# Reshaping a nanobody against a Lahexavirus ATP-cone protein

The target is an ATP-cone domain-containing protein from Lahexavirus, possibly just one domain of it.

Target sequence: MVEVVNKGFQEPFDINRIIESVQTAMENAGYQDLQDALQIALEVQSKVLDKDVVSTEVLLDLVMERLMDLGNVYILKSYLLKSLGVPG

Starting nanobody: QVQLVESGGGLVQAGGSLRLSCAASGRTDSINLTGWFRQAPGKERDIVAAIHSGNGKTYYADSVKGRFTISRDNAKNTVYLQMNSLKPEDTAVYYCNAFFASGGGFGLEGSWGQGTQVTVSS

Folding the sequences together gives this model.
Amino acid sequence: MVEVVNKGFQEPFDINRIIESVQTAMENAGYQDLQDALQIALEVQSKVLDKDVVSTEVLLDLVMERLMDLGNVYILKSYLLKSLGVPG
Amino acid sequence: QVQLVESGGGLVQAGGSLRLSCAASGRTDSINLTGWFRQAPGKERDIVAAIHSGNGKTYYADSVKGRFTISRDNAKNTVYLQMNSLKPEDTAVYYCNAFFASGGGFGLEGSWGQGTQVTVSS
Repeated sequence: MVEVVNKGFQEPFDINRIIESVQTAMENAGYQDLQDALQIALEVQSKVLDKDVVSTEVLLDLVMERLMDLGNVYILKSYLLKSLGVPG
Repeated sequence: QVQLVESGGGLVQAGGSLRLSCAASGRTDSINLTGWFRQAPGKERDIVAAIHSGNGKTYYADSVKGRFTISRDNAKNTVYLQMNSLKPEDTAVYYCNAFFASGGGFGLEGSWGQGTQVTVSS
């Protein structure tokens, strides 16, 4: 079982957290078909299944790469800005 | 901290070409993505193109696909935006910036600069 390092704590990898993060970016961008969020999360999972430990930063980067492949400017922008805790 | 400076804008006729440069100075070992953005009067700043630092994967907004090309020259620490088949709708101030992953999100490498004006006349 892959573990995620977040702020010095390890916790089990949870695909639902990735799905929710992508869904939030899509919803904030006005995109309502969320099937792609599951596909992205499954692809990220496949990249880390053989690791013992992965950082949150690696997961963020993997999601960003998949959003670049998806090609929707509003979703990618939302994901990058949402992850920063966009001011306000 | 990294300084990112845009250059290469100008006035060009529709159908013409320009090449923008985003020169980086300082150190940023953890940059994940460098992007070009544009802002037309009265509109929000939108991403136009981006390039992944690690694998060189590129991203383009639909409005520029097939016309714009982003590239990176590692020796010069510079990211370029080649803009071909320019349209009046491409008129905007163009900015570059970079993102790094830290903790639970992405941070910007620097403040938005003054940008470089691109004006496309018909």

The nanobody starts on a helical face of the target, where hydrophobic Met64, Met68, Leu76 and Leu80 lie beside acidic Glu57, Asp61, Glu65 and Asp69. Its binding loops are CDR1, CDR2 and CDR3, and its residues are numbered sequentially, not by an antibody scheme.

Every structure and outcome here is computed, not measured. Each mutant carries swaps in the nanobody and is compared with the parent sequence, the best design so far.

## His52→Leu/Phe99→Leu/Gly105→Leu

What do three leucines do in CDR2 and CDR3?

Result: The mutant ranks lower and is dropped. In the parent, His52 hydrogen-bonds to the target's Asp61 and Glu65, Phe99 rests on its Leu80 and Leu84, and Gly105 makes little contact. The mutant has no reliable pose, leaving the cause open.

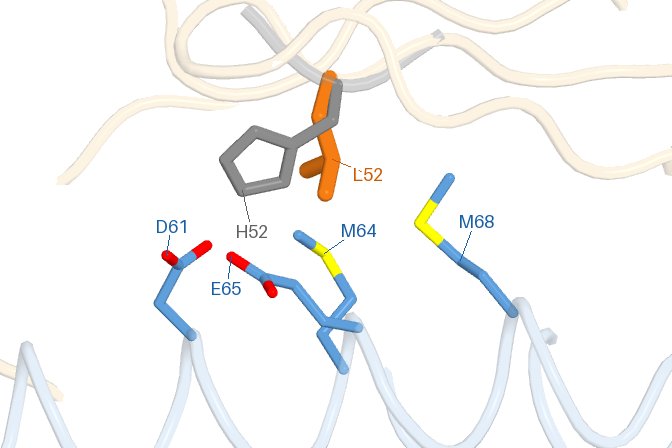
His52→Leu laid onto the earlier pose, with the old side chain gray, the new one orange and target Asp61, Met64, Glu65 and Met68 blue. In every panel, a dashed line is a polar contact in that particular model; a bond that most other predictions lack is treated as absent in the text.

## Gly107→Glu

How does an acidic side chain fare in CDR3?

Result: The swap is predicted to be beneficial and joins the parent sequence. Glycine and glutamate both merely graze the target's Leu84, so the contacts do not explain the gain.

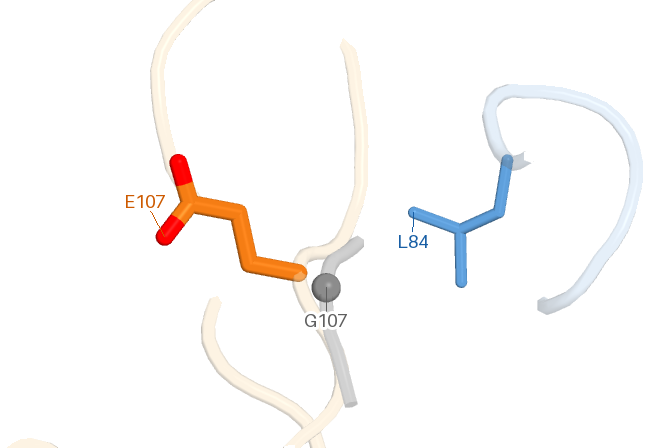
Gly107→Glu near target Leu84.

## Asn32→His

Can a ring replace an amide in CDR1?

Result: This mutant ranks far lower, so Asn32 stays. Asparagine hydrogen-bonds to the target's Asp61. The bulkier ring may fail to reproduce that geometry, but no dependable pose emerges to check.

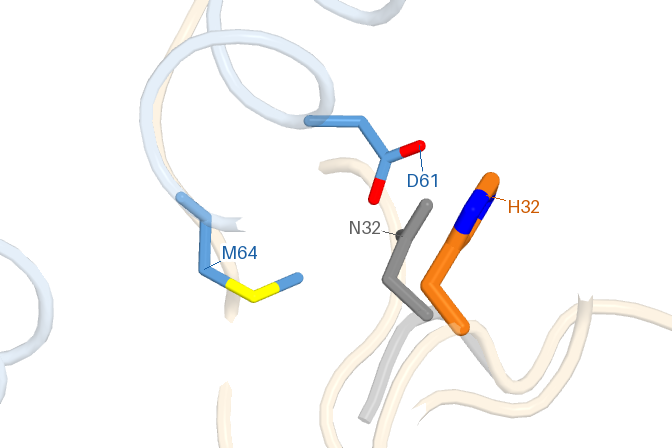
Asn32→His laid onto the earlier pose, by target Asp61 and Met64.

## Asn32→Arg/Gly103→Asp/Phe106→Tyr

What follows from adding two charges and a hydroxyl?

Result: The combination is expected to enhance affinity and becomes the parent. In CDR1, Arg32 trades a hydrogen bond to the target's Asp61 for salt bridges with Glu57 and Asp61, a natural match for this acidic patch.

CDR3 also shifts. Gly103 bonded through its backbone to the target's Thr56 and Glu57, whereas Asp103 pairs with Lys7. Phe106 lay on the target's Leu60, Met64, Tyr79 and Leu80, but Tyr106 settles against Val4, Arg17, Ile18 and Leu59 and hydrogen-bonds to the Asp14 backbone. No single swap can be credited from this comparison.

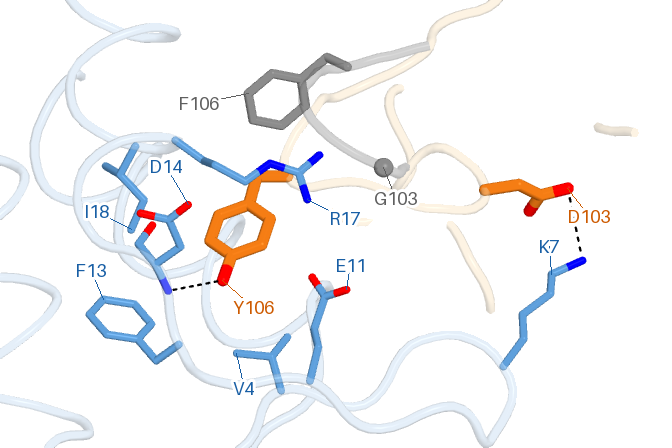
Phe106→Tyr and Gly103→Asp, with the old binder laid onto the new pose, near target Val4, Lys7, Asp14, Arg17 and Ile18.

## Arg32→Leu

What if this CDR1 side chain turns hydrophobic?

Result: Affinity is expected to fall, and Arg32 is kept. Leucine still packs against the target's Glu57 and Met64 but cannot form salt bridges, suggesting that arginine's charge matters. Tyr106 also loses its bond to the target's Asp14.

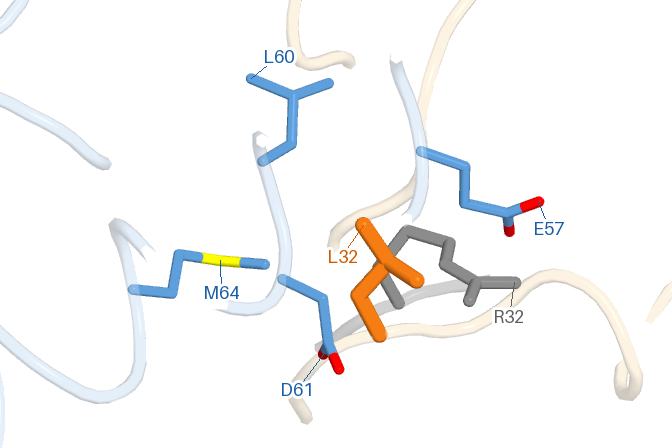
Arg32→Leu among target Glu57, Leu60, Asp61 and Met64.

## His52→Leu

How does this CDR2 swap behave alone?

Result: The mutant ranks higher and takes over as parent. Leucine gives up histidine's contacts with the target's Asp61 while staying against Met64, Glu65 and Met68. Those two methionines probably suit a nonpolar neighbor better than a polar ring.

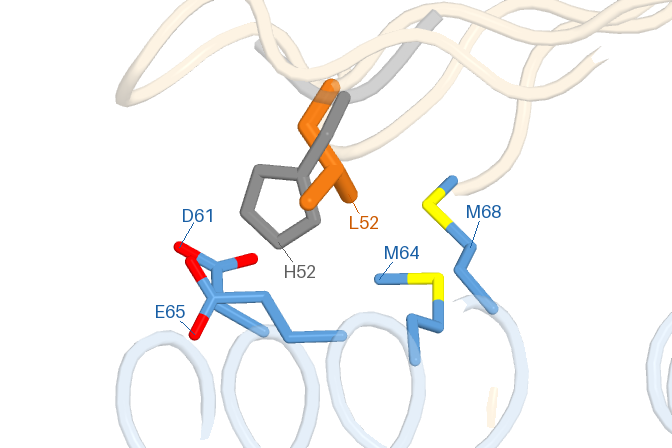
His52→Leu beside target Asp61, Met64, Glu65 and Met68.

## Arg32→Gln/Leu52→Val/Ala101→Leu/Tyr106→Asn

What happens when all three loops change together?

Result: The set is predicted to be strongly deleterious and is discarded. It removes Arg32's charge, shortens Leu52, enlarges the lightly contacting Ala101 and takes away Tyr106's ring. With no trustworthy pose, these effects cannot be separated.

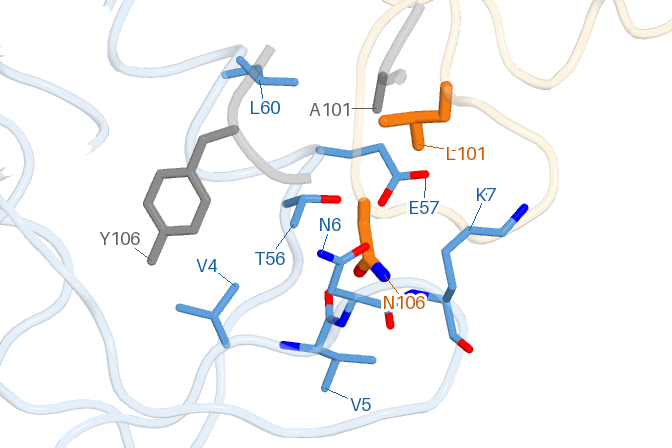
Tyr106→Asn and Ala101→Leu laid onto the earlier pose, near target Val4, Asn6, Thr56, Glu57 and Leu60.

## Leu33→Phe/Leu52→Val/Gly110→Leu

How does a different arrangement of hydrophobic bulk compare?

Result: It ranks far lower, and the parent stands. Leu33 and Leu52 share the target's Met64 and Met68, while Gly110 bonds backbone to backbone with its Ser83. The new shapes may disturb that fit, though the mutant's pose is too uncertain to tell.

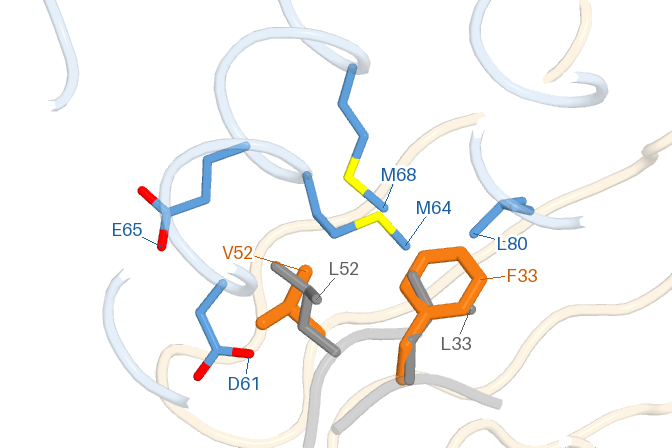
Leu33→Phe and Leu52→Val near target Met64, Glu65, Met68 and Leu80.

## Tyr106→Phe

What does removing one hydroxyl from CDR3 do?

Result: The swap is expected to reduce affinity, so tyrosine remains. Phenylalanine keeps contact with the target's Arg17, Ile18 and Leu59 but loses Val4 and the hydrogen bond to Asp14's backbone. The hydroxyl probably helps anchor the ring.

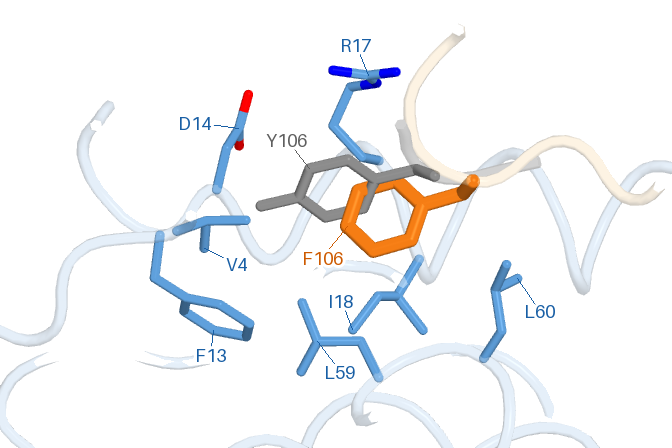
Tyr106→Phe among target Val4, Asp14, Arg17, Ile18 and Leu59.

## Arg32→Ile/Lys57→Arg/Gly104→Gln/Tyr106→Lys

What comes of redistributing the positive charges?

Result: A large loss of affinity is predicted, and nothing is kept. Ile32 cannot pair with the target's Asp61, and Lys106 would bring positive charge near its Arg17. The swaps also alter Lys57, partner of the target's Asp69, and Gly104, whose backbone bonds to Arg17. Lacking a credible pose, any explanation is tentative.

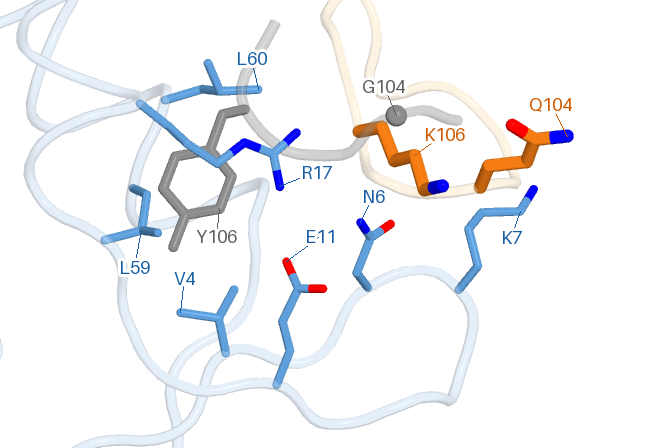
Tyr106→Lys and Gly104→Gln laid onto the earlier pose, near target Val4, Asn6, Arg17 and Leu59.

## Gly105→Leu

How does this CDR3 leucine fare by itself?

Result: It is predicted to be neutral and is not adopted. Where glycine hardly touches the target, leucine lies against Val4, Val5, Asn6, Phe9 and Glu11. However, Asn55 and Glu107 lose hydrogen bonds to the target's Glu65 and Ser21, possibly offsetting the gain. More contact need not mean a higher rank.

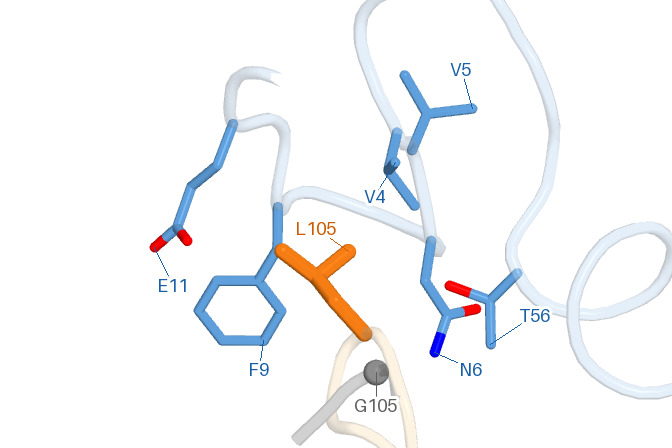
Gly105→Leu against target Val4, Val5, Asn6, Phe9 and Glu11.

## Leu52→Ser/Phe99→Leu/Asp103→Glu

What about two smaller side chains and a longer acid?

Result: The mutant ranks far lower and is set aside. Ser52 only skims the target's Glu65 and Met68, Leu99 moves from its Leu80 and Leu84 to Tyr79, and Glu103 loses the salt bridge to its Lys7. Tyr106's anchoring weakens too, so the losses are widespread.

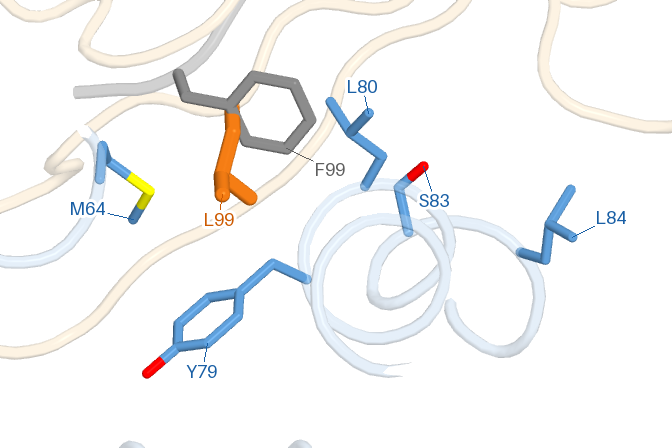
Phe99→Leu near target Tyr79, Leu80 and Leu84.

## Thr34→Asn/Gly54→Ser/Phe99→Leu/Gly105→Leu

How do two familiar leucines combine with polar swaps in CDR1 and CDR2?

Result: Together they are predicted to be beneficial, and all four enter the parent. Leu99 keeps phenylalanine's contacts with the target's Leu80 and Leu84. Leu105 again covers the strands around the target's Val4 and Phe9, and the backbones of Ser102 and Asp103 bond to its Asn6. Position 34 still makes no steady contact, and Ser54 just brushes the target's Asp61.

The gain belongs to the group. The parent now holds all three leucines of the first mutant, which shows how much a swap's effect can depend on its background.

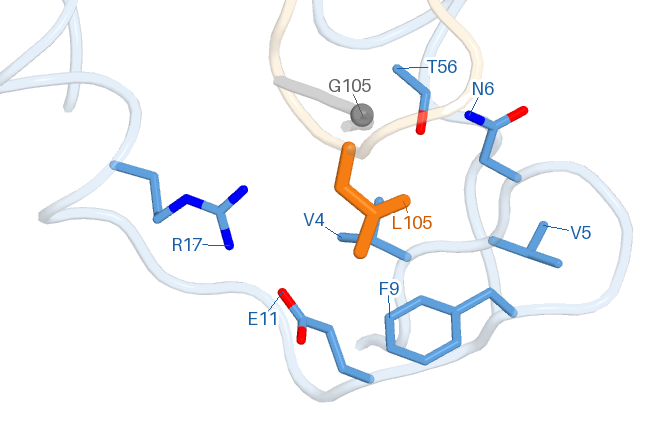
Gly105→Leu near target Val4, Val5, Asn6, Phe9, Glu11 and Arg17.

## Leu99→Phe/Asp103→Ser/Leu105→Phe

What if CDR3 gains two rings and loses a charge?

Result: The ranking is about the same, so the parent is unchanged. Phe99 touches the same target leucines, and Phe105 extends leucine's contacts to the target's Gln10. Ser103 loses the salt bridge to the target's Lys7 but keeps the backbone bond to Asn6. These positions seem tolerant, though the effects may cancel.

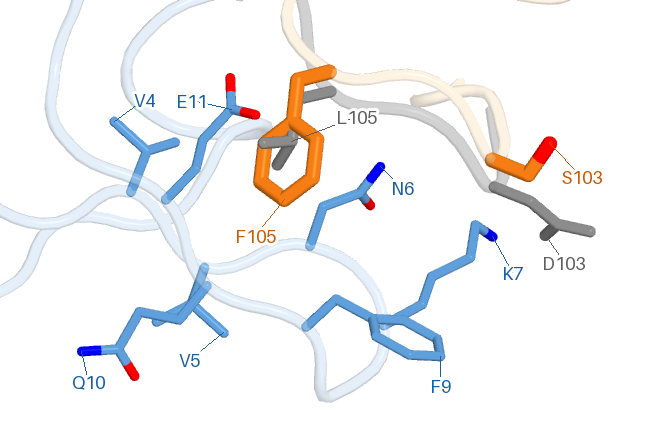
Leu105→Phe and Asp103→Ser near target Asn6, Lys7, Phe9 and Gln10.

## Asp29→Phe/Tyr59→Met/Phe100→Trp

How does one hydrophobic replacement in each loop fare?

Result: This mutant ranks higher and is carried forward. Met59 retains tyrosine's contacts with the target's Met68, Val73 and Leu76 and adds Gly71 and Asn72, perhaps because a flexible chain follows the surface better. Positions 29 and 100 have no steady target contact before or after, but indirect contributions cannot be excluded.

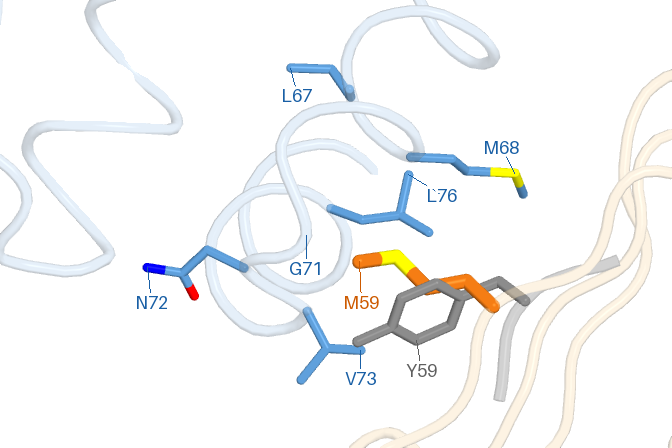
Tyr59→Met beside target Met68, Gly71, Asn72, Val73 and Leu76.

## Met59→Tyr/Leu99→Tyr/Asp103→Pro

What do two tyrosines and a proline bring?

Result: The trio is predicted to be deleterious and is left behind. Tyr59 loses the target's Gly71 and Asn72. Pro103, with neither a charge nor a backbone NH, loses the salt bridge to its Lys7 and the bond to Asn6. Tyr99's new hydrogen bond to the target's Leu80 backbone apparently does not compensate.

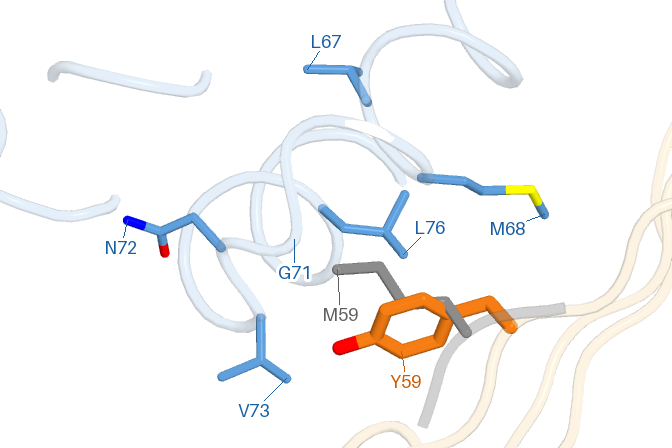
Met59→Tyr beside target Met68, Gly71, Asn72, Val73 and Leu76.

## Asp103→Asn

What happens when this CDR3 acid becomes an amide?

Result: Predicted affinity is essentially unchanged, and Asp103 stays. The salt bridge to the target's Lys7 disappears while the backbone bond to Asn6 survives, suggesting that the charge is dispensable here.

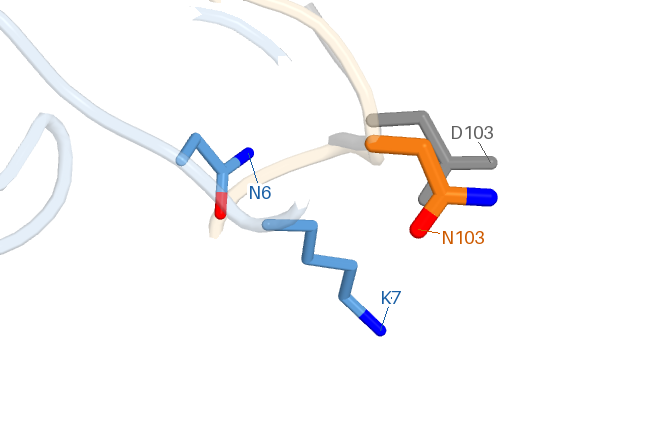
Asp103→Asn near target Asn6 and Lys7.

## Glu107→Tyr

How does an aromatic ring compare with this CDR3 glutamate?

Result: Tyrosine ranks lower, so glutamate is retained. Glu107 only grazes the target's Arg17 and Leu60, and Tyr107 only Leu60. Leu105 loses a backbone bond to the target's Thr56, but the contacts offer little explanation.

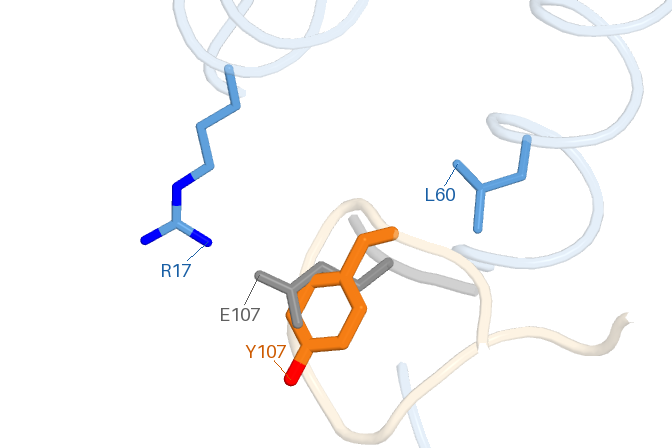
Glu107→Tyr near target Arg17 and Leu60.

## What this target wants from a binder

The best design is the Asp29→Phe/Tyr59→Met/Phe100→Trp mutant, which ranks far above the start and has a confidently predicted interface. It also carries Asn32→Arg, Thr34→Asn, His52→Leu, Gly54→Ser, Phe99→Leu, Gly103→Asp, Gly105→Leu, Phe106→Tyr and Gly107→Glu.

Final nanobody: QVQLVESGGGLVQAGGSLRLSCAASGRTFSIRLNGWFRQAPGKERDIVAAILSSNGKTMYADSVKGRFTISRDNAKNTVYLQMNSLKPEDTAVYYCNALWASDGLYELEGSWGQGTQVTVSS

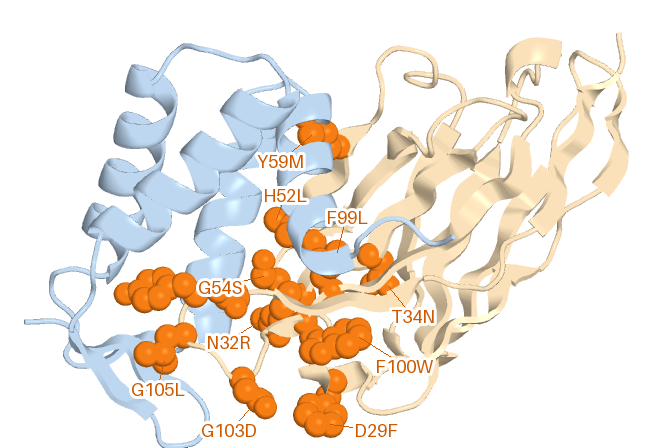
The final complex, with the target pale blue, the binder pale orange and side chains that differ from the start as orange spheres.

The predictions favor hydrophobic cover of the target's helical face, with complementary charges alongside. Single swaps support arginine at binder position 32, facing the target's Glu57 and Asp61; leucine at 52, against its Met64 and Met68; and tyrosine at 106, reaching its Asp14 backbone. Glutamate is preferred at 107, for unclear reasons.

Less directly, they favor binder Leu33 on the target's Met64 and Leu80, Lys57 by its Glu65 and Asp69, and Met59 near its Val73 and Leu76. Leucine or phenylalanine appears acceptable at binder positions 99 and 105, while 103 seems to need its backbone bond more than its charge.

The predictions disfavor histidine or leucine at 32, phenylalanine at 106 and tyrosine at 107. Smaller side chains at 52 and proline at 103 also warrant caution, although they appear only alongside other swaps.